# Fitting a nanobody to the helices of a spore lipoprotein

A glutamate on one helix of the Psychrobacillus sporulation lipoprotein YhcN/YlaJ sits against our starting nanobody's CDR2 loop, hydrogen-bonding to both backbone and side chain. Around it lie hydrophobic patches and other charged residues. All structures and binding effects here are computed, not measured, and may be mistaken.

Target: MKRLLILLTLTLLVTACGSVNENIKAEMHGDVEQVLTTIETSLEMDREPTSEEWETFNEYKEKYDSKLSDGELSDDERLLDTLVEGLISKVDNKQSLDSADKRLKGEIEEIRTFMEKGEY

Starting nanobody: QVQLQESGGGLVQAGGSLRLSCAASGRTFTILSMGWFRQAPGKEREFVATVYGFTGIIVYADFVKGRFTLSRDNAKNMVYLQMNSLKPEDTAVYYCGADVLERGGGGFEFQEYWGQGTQVTVSS

Folding the sequences together gives this model.
């Protein structure tokens, strides 16, 4: 009961009034959103990702490396995976660069917009 | 196979202004981001500003504090850095950098390109 109420109060009702990229399956959209939200949490808390958060990134990479190898991804899904794995790599190599958090946030917004509006 | 060419560097007195330009040229590429980094002698290369190709979002380093403005001309694959209120601390080689998506034999390939750099010198 308490967990259900917390989930309902923390779940923003995002009215999807905009378009979604039809070439990206709902499963991949959800998996990518989990990665983006996980990165945002570590940025908001001004800390490195936890071991559990890295498990999330690794599970994403394993799943989509497999789907890529099996030929299951559309062209847009391949591009999306390239962007997301590039983002994860930049989280791993966040050392020494000024404004790294701002740059990661910019890339997160780029990826979300791609999932809404389509390929370049 | 992308080439980045900077221009607009030079010597200027403190308080002055310069405008840097960077043009990307080549075939069969999409610019994901394009922007400016700088490196002073004995220091690491540091981020100045970038613009993202799809959203148009511009990110500035904290030290910019409104003194620099990045703009782009998508039709020409160019970015411009207007630098105002220059300080001696801004003296550095300024590099144009771009993250580019190129189509390869097995799909899309991410590539990072850099220009040769242009010297900005701010005298006190």
């Amino acid at each position: 009961m308490k967990r259900l109420l917390i989930l309902l109060t923390l779940t923003l009702l995002v009215t999807a009034c905009g378009s979604v990229n039809e070439n990206i399956k709902a499963e991949m959209h959800g998996d990518v959103e989990q990665v983006l939200t996980t990165i945002e949490t570590s940025l908001e808390m001004d800390r490195e990702p936890t071991s559990e958060e890295w498990e999330t990134f690794n599970e994403y990479k394993e799943k989509y490396d497999s789907k890529l190898s099996d030929g299951e991804l559309s062209d847009d899904e391949r591009l999306l995976d390239t962007l997301v794995e590039g983002l994860i790599s930049k989280v791993d190599n966040k050392q020494s660069l000024d404004s790294a958090d701002k740059r990661l946030k910019g890339e997160i917004e780029e990826i979300r917009t791609f999932m809404e509006k389509g390929e370049y | 196979q992308v080439q980045l060419q900077e221009s607009g560097g030079g010597l200027v007195q403190a308080g002055g202004s310069l405008r840097l330009s960077c043009a990307a040229s080549g075939r069969t590429f999409t610019i994901l981001s394009m922007g400016w980094f700088r490196q002073a002698p004995g220091k690491e290369r540091e981020f100045v500003a970038t613009v993202y190709g799809f959203t148009g979002i511009i990110v500035y380093a904290d030290f910019v504090k409104g003194r620099f403005t990045l703009s782009r001309d998508n039709a020409k694959n160019m970015v411009y850095l207007q630098m105002n209120s220059l300080k001696p601390e801004d003296t550095a080689v300024y590099y144009c950098g771009a993250d580019v998506l190129e189509r390869g034999g097995g799909g899309f390939e991410f590539q990072e390109y850099w220009g040769q750099g242009t010297q900005v010198t701010v005298s006190s």

That glutamate is the target's Glu110. Numbering is sequential along each chain, not an antibody scheme. Edits are always in the binder, and each mutant is compared with the parent, the best design so far.

## The loops along the helices

Y52S/L101A shrinks two side chains. Tyr52 in CDR2 hydrogen-bonds to the target's Arg103 backbone and lies against Gly106 and Glu107; Leu101 in CDR3 touches the target's Leu79. The model expects binding to fall. No reliable pose emerges, perhaps because both replacements give up packing surface.

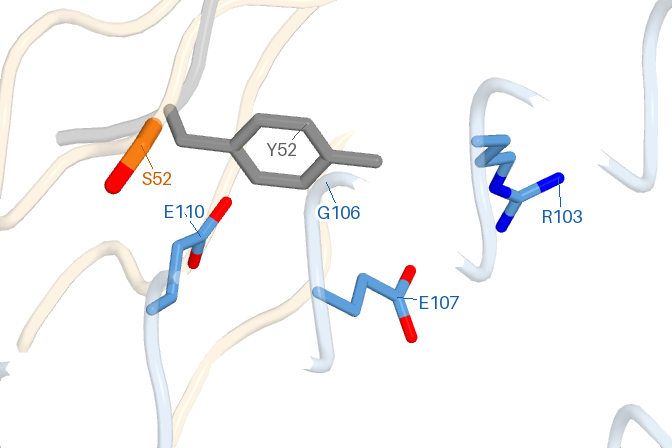
Y52S by the target's Arg103, Gly106, Glu107 and Glu110, with the old side chain gray, the new orange and the target blue. Here and below, any dashes link polar atoms that lie close in one sampled model; only those that persist from model to model count as bonds in the text.

L32Y/E112P changes CDR1's Leu32, which rests on the target's Leu83 and Tyr120, and CDR3's Glu112, which has no lasting contact. With these edits, predicted binding weakens. The placement is uncertain, so contacts cannot say why.

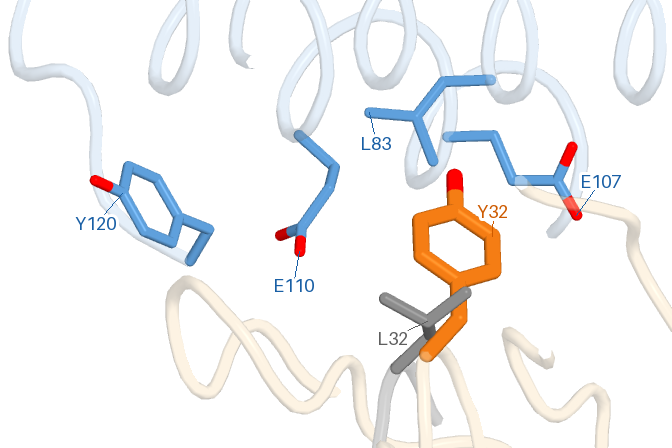
L32Y by the target's Leu83, Glu107, Glu110 and Tyr120.

T55H/V59E replaces Thr55, which hydrogen-bonds to the target's Glu110, and Val59, which touches its Lys102. Against the parent, the modelled hold is far looser. No dependable pose forms; histidine may fit poorly where threonine's compact hydroxyl meets the carboxylate.

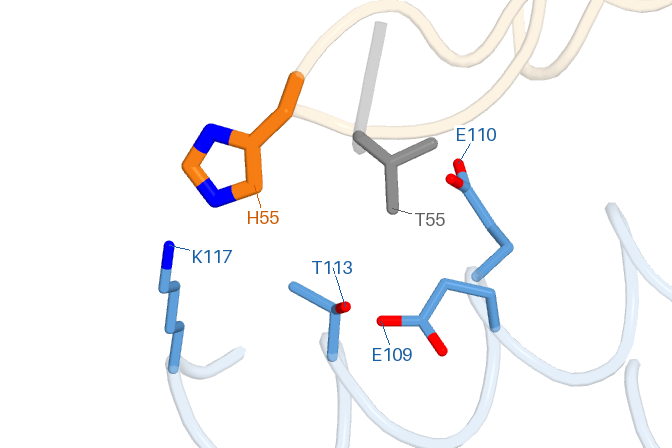
T55H, laid onto the parent's pose, by the target's Glu109, Glu110, Thr113 and Lys117.

F54L/F108Y alters Phe54, nestled among the target's Glu110, Thr113, Phe114, Lys117 and Tyr120, and Phe108, which lies on its Leu79. This mutant is predicted to bind much more strongly and becomes the parent. Leu54 keeps those neighbors except Lys117, and Tyr108 stays on Leu79. Leucine may fit more comfortably, but the contacts hardly explain such a gain.

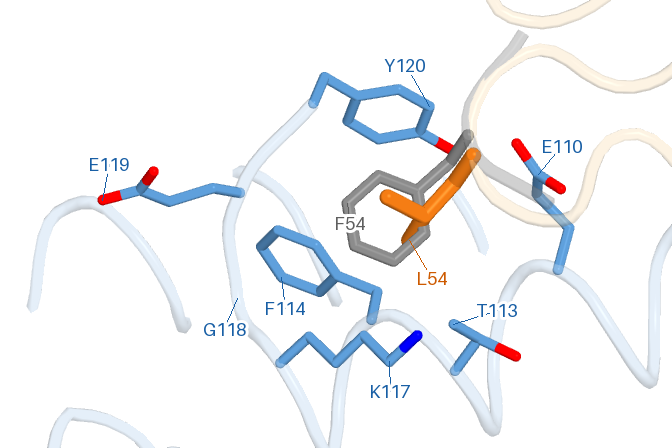
F54L by the target's Glu110, Thr113, Phe114 and Tyr120.

## Where CDR1 meets CDR2

I31R/G53Q changes Ile31, which grazes the target's Tyr120, and Gly53, whose backbone bonds to its Glu110. For predicted binding, the pair is highly detrimental. Arg31 reaches the target's Glu119 backbone, but the pose shifts, Gln53 loses the Glu110 bond and the binder's Leu32 leaves its partners. The new bond apparently cannot repay those losses.

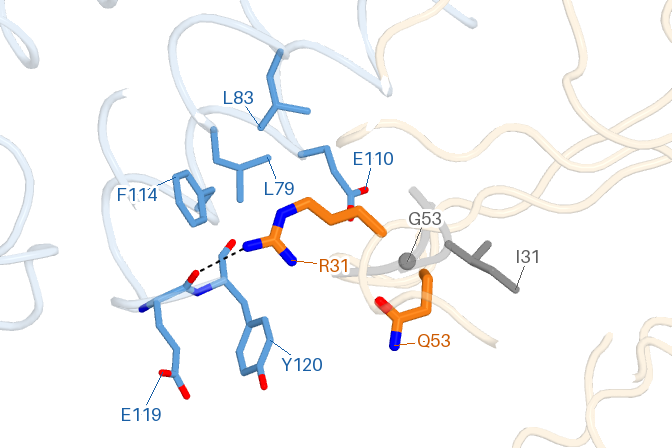
I31R/G53Q by the target's Glu110, Glu119 and Tyr120.

L54F/V59A swaps Leu54, on the target's Thr113 and Phe114, back to phenylalanine and trims Val59, beside its Lys102. The model expects binding to fall sharply. No convincing pose remains. This fits a preference for leucine at 54, though lost valine packing could contribute.

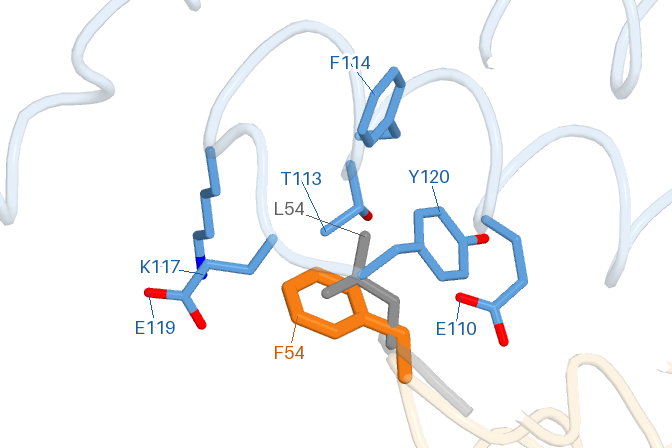
L54F by the target's Glu110, Thr113, Phe114 and Tyr120.

G53W/E109G revisits Gly53, backbone-bonded to the target's Glu110, and removes CDR3's Glu109, which has no steady partner. Predicted binding improves, and both edits carry forward. Trp53 preserves the bond, so bulk is tolerated here, while Gly109 brushes the target's Thr82. The binder's Leu32 and Tyr52 now touch Glu110. Shedding negative charge may also suit this acidic surface.

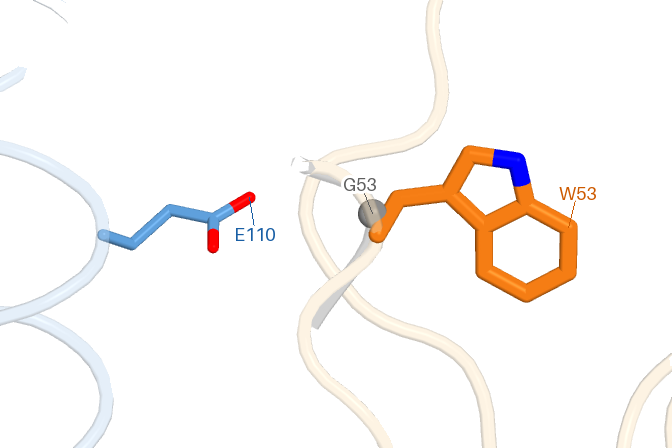
G53W by the target's Glu110.

I31Y/L32R replaces Ile31, still skimming the target's Tyr120, and Leu32, now on its Leu83 and Glu110. The modelled grip is looser than the parent's. Tyr31 adds little. Arg32 pairs with the target's Glu107 but approaches its Lys90, which loses its salt bridge to the binder's Asp99. Repulsion may offset the new attraction.

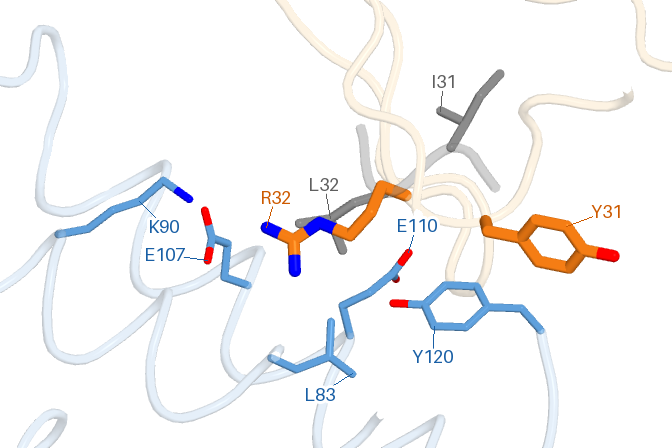
I31Y/L32R by the target's Leu83, Lys90, Glu107 and Tyr120.

L32Y/L101I changes that same Leu32 along with Leu101, which touches the target's Leu79 and Leu83. Bearing these edits, the binder is predicted to bind more strongly, making it the parent. Tyr32 spans the target's Leu83, Glu110 and Tyr120 and hydrogen-bonds to Glu107, plausibly suiting a partly greasy, partly acidic patch. Ile101 touches Leu79 and Tyr120, and the binder's Arg103 pairs with the target's Asp76. L32Y loses earlier alongside E112P, so its partner edit or background probably matters.

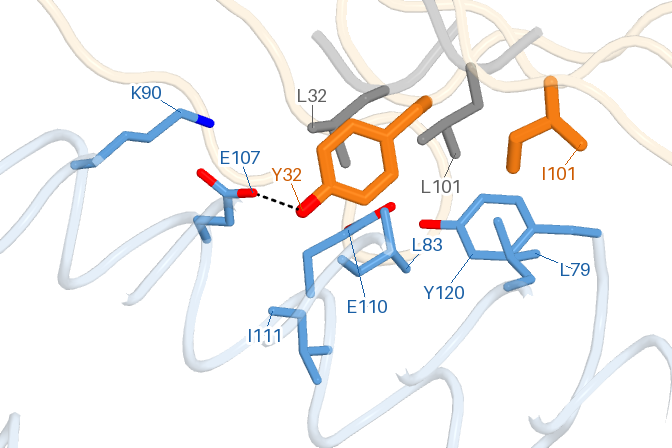
L32Y/L101I by the target's Leu79, Leu83, Glu107 and Tyr120.

## The rim of the site

T30E/I57L alters Thr30, just reaching the target's Tyr120, and Ile57, against its Glu109. For predicted binding, this is detrimental. Glu30 rests on Tyr120 and Leu57 adds the target's Gly106, but the binder's Phe47 loses its hold on the target's Asp98. That loss, or the extra negative charge, may be responsible.

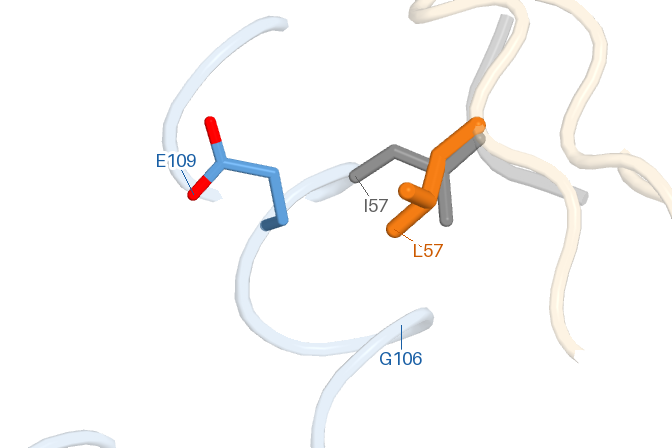
I57L by the target's Gly106 and Glu109.

Y32N/I57T replaces Tyr32, with its broad packing and bond to the target's Glu107, and Ile57, beside its Glu109. The model expects binding to hold about level, and the parent stays. Asn32 hydrogen-bonds to the target's Glu107 and Tyr120, and Thr57 to Glu109. Polar bonds seem to compensate for lost packing.

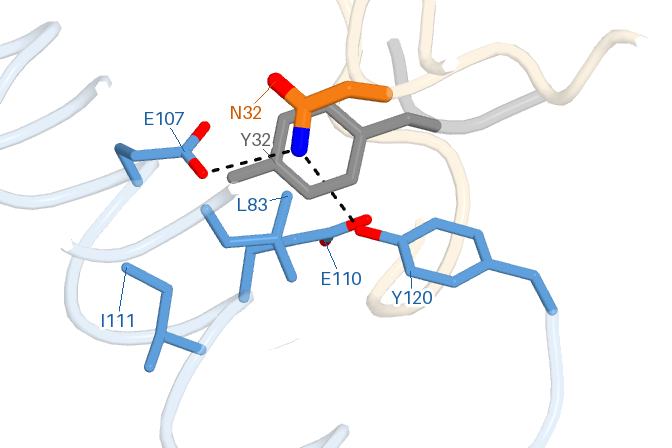
Y32N by the target's Leu83, Glu107 and Tyr120.

## CDR2 and CDR3 together

T55P/G107S changes Thr55, bonded to the target's Glu110 through backbone and side chain, and Gly107, which skims its Arg78. With these edits, predicted binding weakens greatly. The pose moves, and neither new residue keeps a steady contact. Proline lacks both the backbone NH and the hydroxyl, a likely cause.

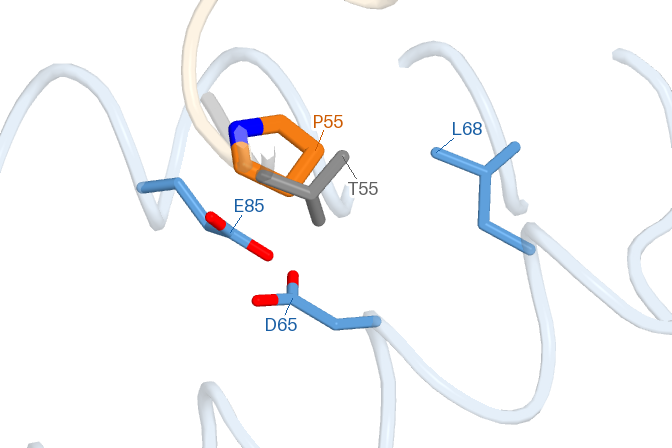
T55P, with the parent laid onto the new pose, by the target's Asp65, Leu68 and Glu85.

Y52N/V59Y replaces Tyr52, stretched from the target's Arg103 to Glu110, and Val59, on its Lys102 and Arg103. The modelled hold is far looser than the parent's. In a shifted pose, Asn52 touches only Glu110, while Tyr59 meets Arg103 and Gly106. Asparagine is probably too short to preserve the backbone bond to Arg103.

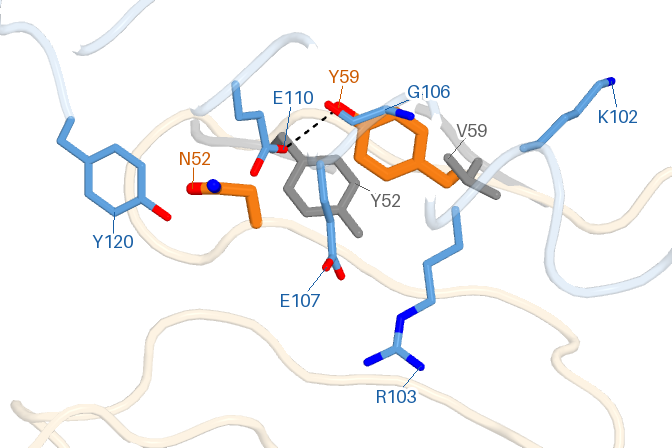
Y52N/V59Y by the target's Lys102, Arg103, Gly106 and Glu110.

Y52R/Y108M changes that same Tyr52 and Tyr108, which now hydrogen-bonds to the target's Thr82 and the backbone of Arg78 and Leu79. This mutant is predicted to bind far less strongly. It has no trustworthy pose; neither flexible replacement offers tyrosine's flat ring and hydroxyl, which may be why.

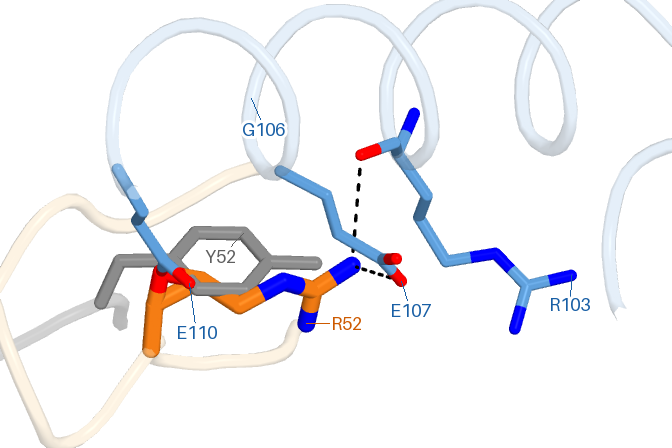
Y52R by the target's Arg103, Gly106, Glu107 and Glu110.

L54K/F110M replaces Leu54, on the target's Thr113, Phe114, Glu119 and Tyr120, and CDR3's Phe110, on its Thr82 and Leu83. For predicted binding, the pair is strongly detrimental. Lys54 bonds to the target's Gly118 and Glu119 backbone but leaves Phe114, and Met110 only grazes its partners. Lost hydrophobic packing likely outweighs the new bonds.

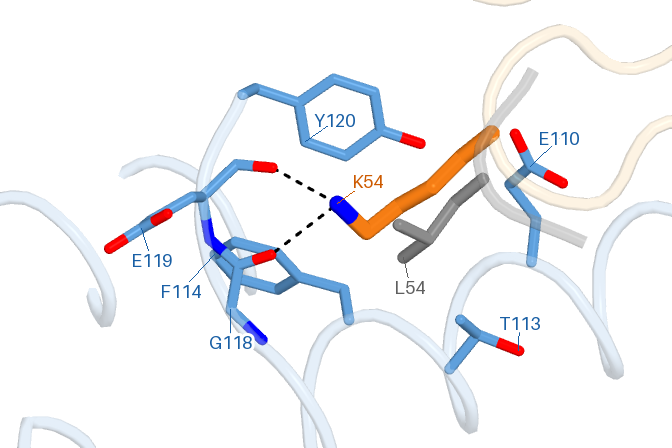
L54K by the target's Phe114, Gly118, Glu119 and Tyr120.

## What the target wants

The best design carries L32Y/G53W/F54L/L101I/F108Y/E109G. It has a confidently modelled interface and is predicted to bind far better than the start.

Final nanobody: QVQLQESGGGLVQAGGSLRLSCAASGRTFTIYSMGWFRQAPGKEREFVATVYWLTGIIVYADFVKGRFTLSRDNAKNMVYLQMNSLKPEDTAVYYCGADVIERGGGGYGFQEYWGQGTQVTVSS

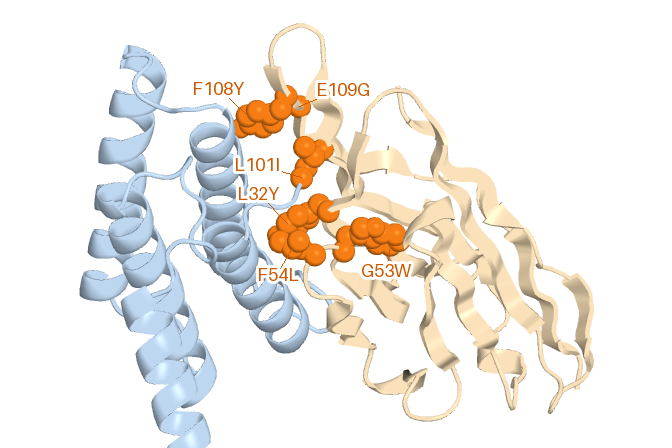
The final complex, target pale blue and binder pale orange, with changed side chains as orange spheres.

Because the edits come in pairs, individual preferences are inferences. The predictions favor a CDR2 whose backbone at 53 to 55 grips the target's Glu110, with tyrosine at 52, hydrophobic leucine at 54, threonine's hydroxyl at 55 and compact valine at 59. Tryptophan fits at 53.

Binder position 32 suits an uncharged hydrogen-bond donor facing the target's Glu107. In CDR3, the predictions favor aliphatic Ile101 and aromatic Tyr108 and Phe110 over the target's Leu79, Thr82 and Leu83. They argue against replacing Tyr52, Thr55 or Val59, placing a positive charge at 32 or 54, and gaining a peripheral bond at the expense of central packing.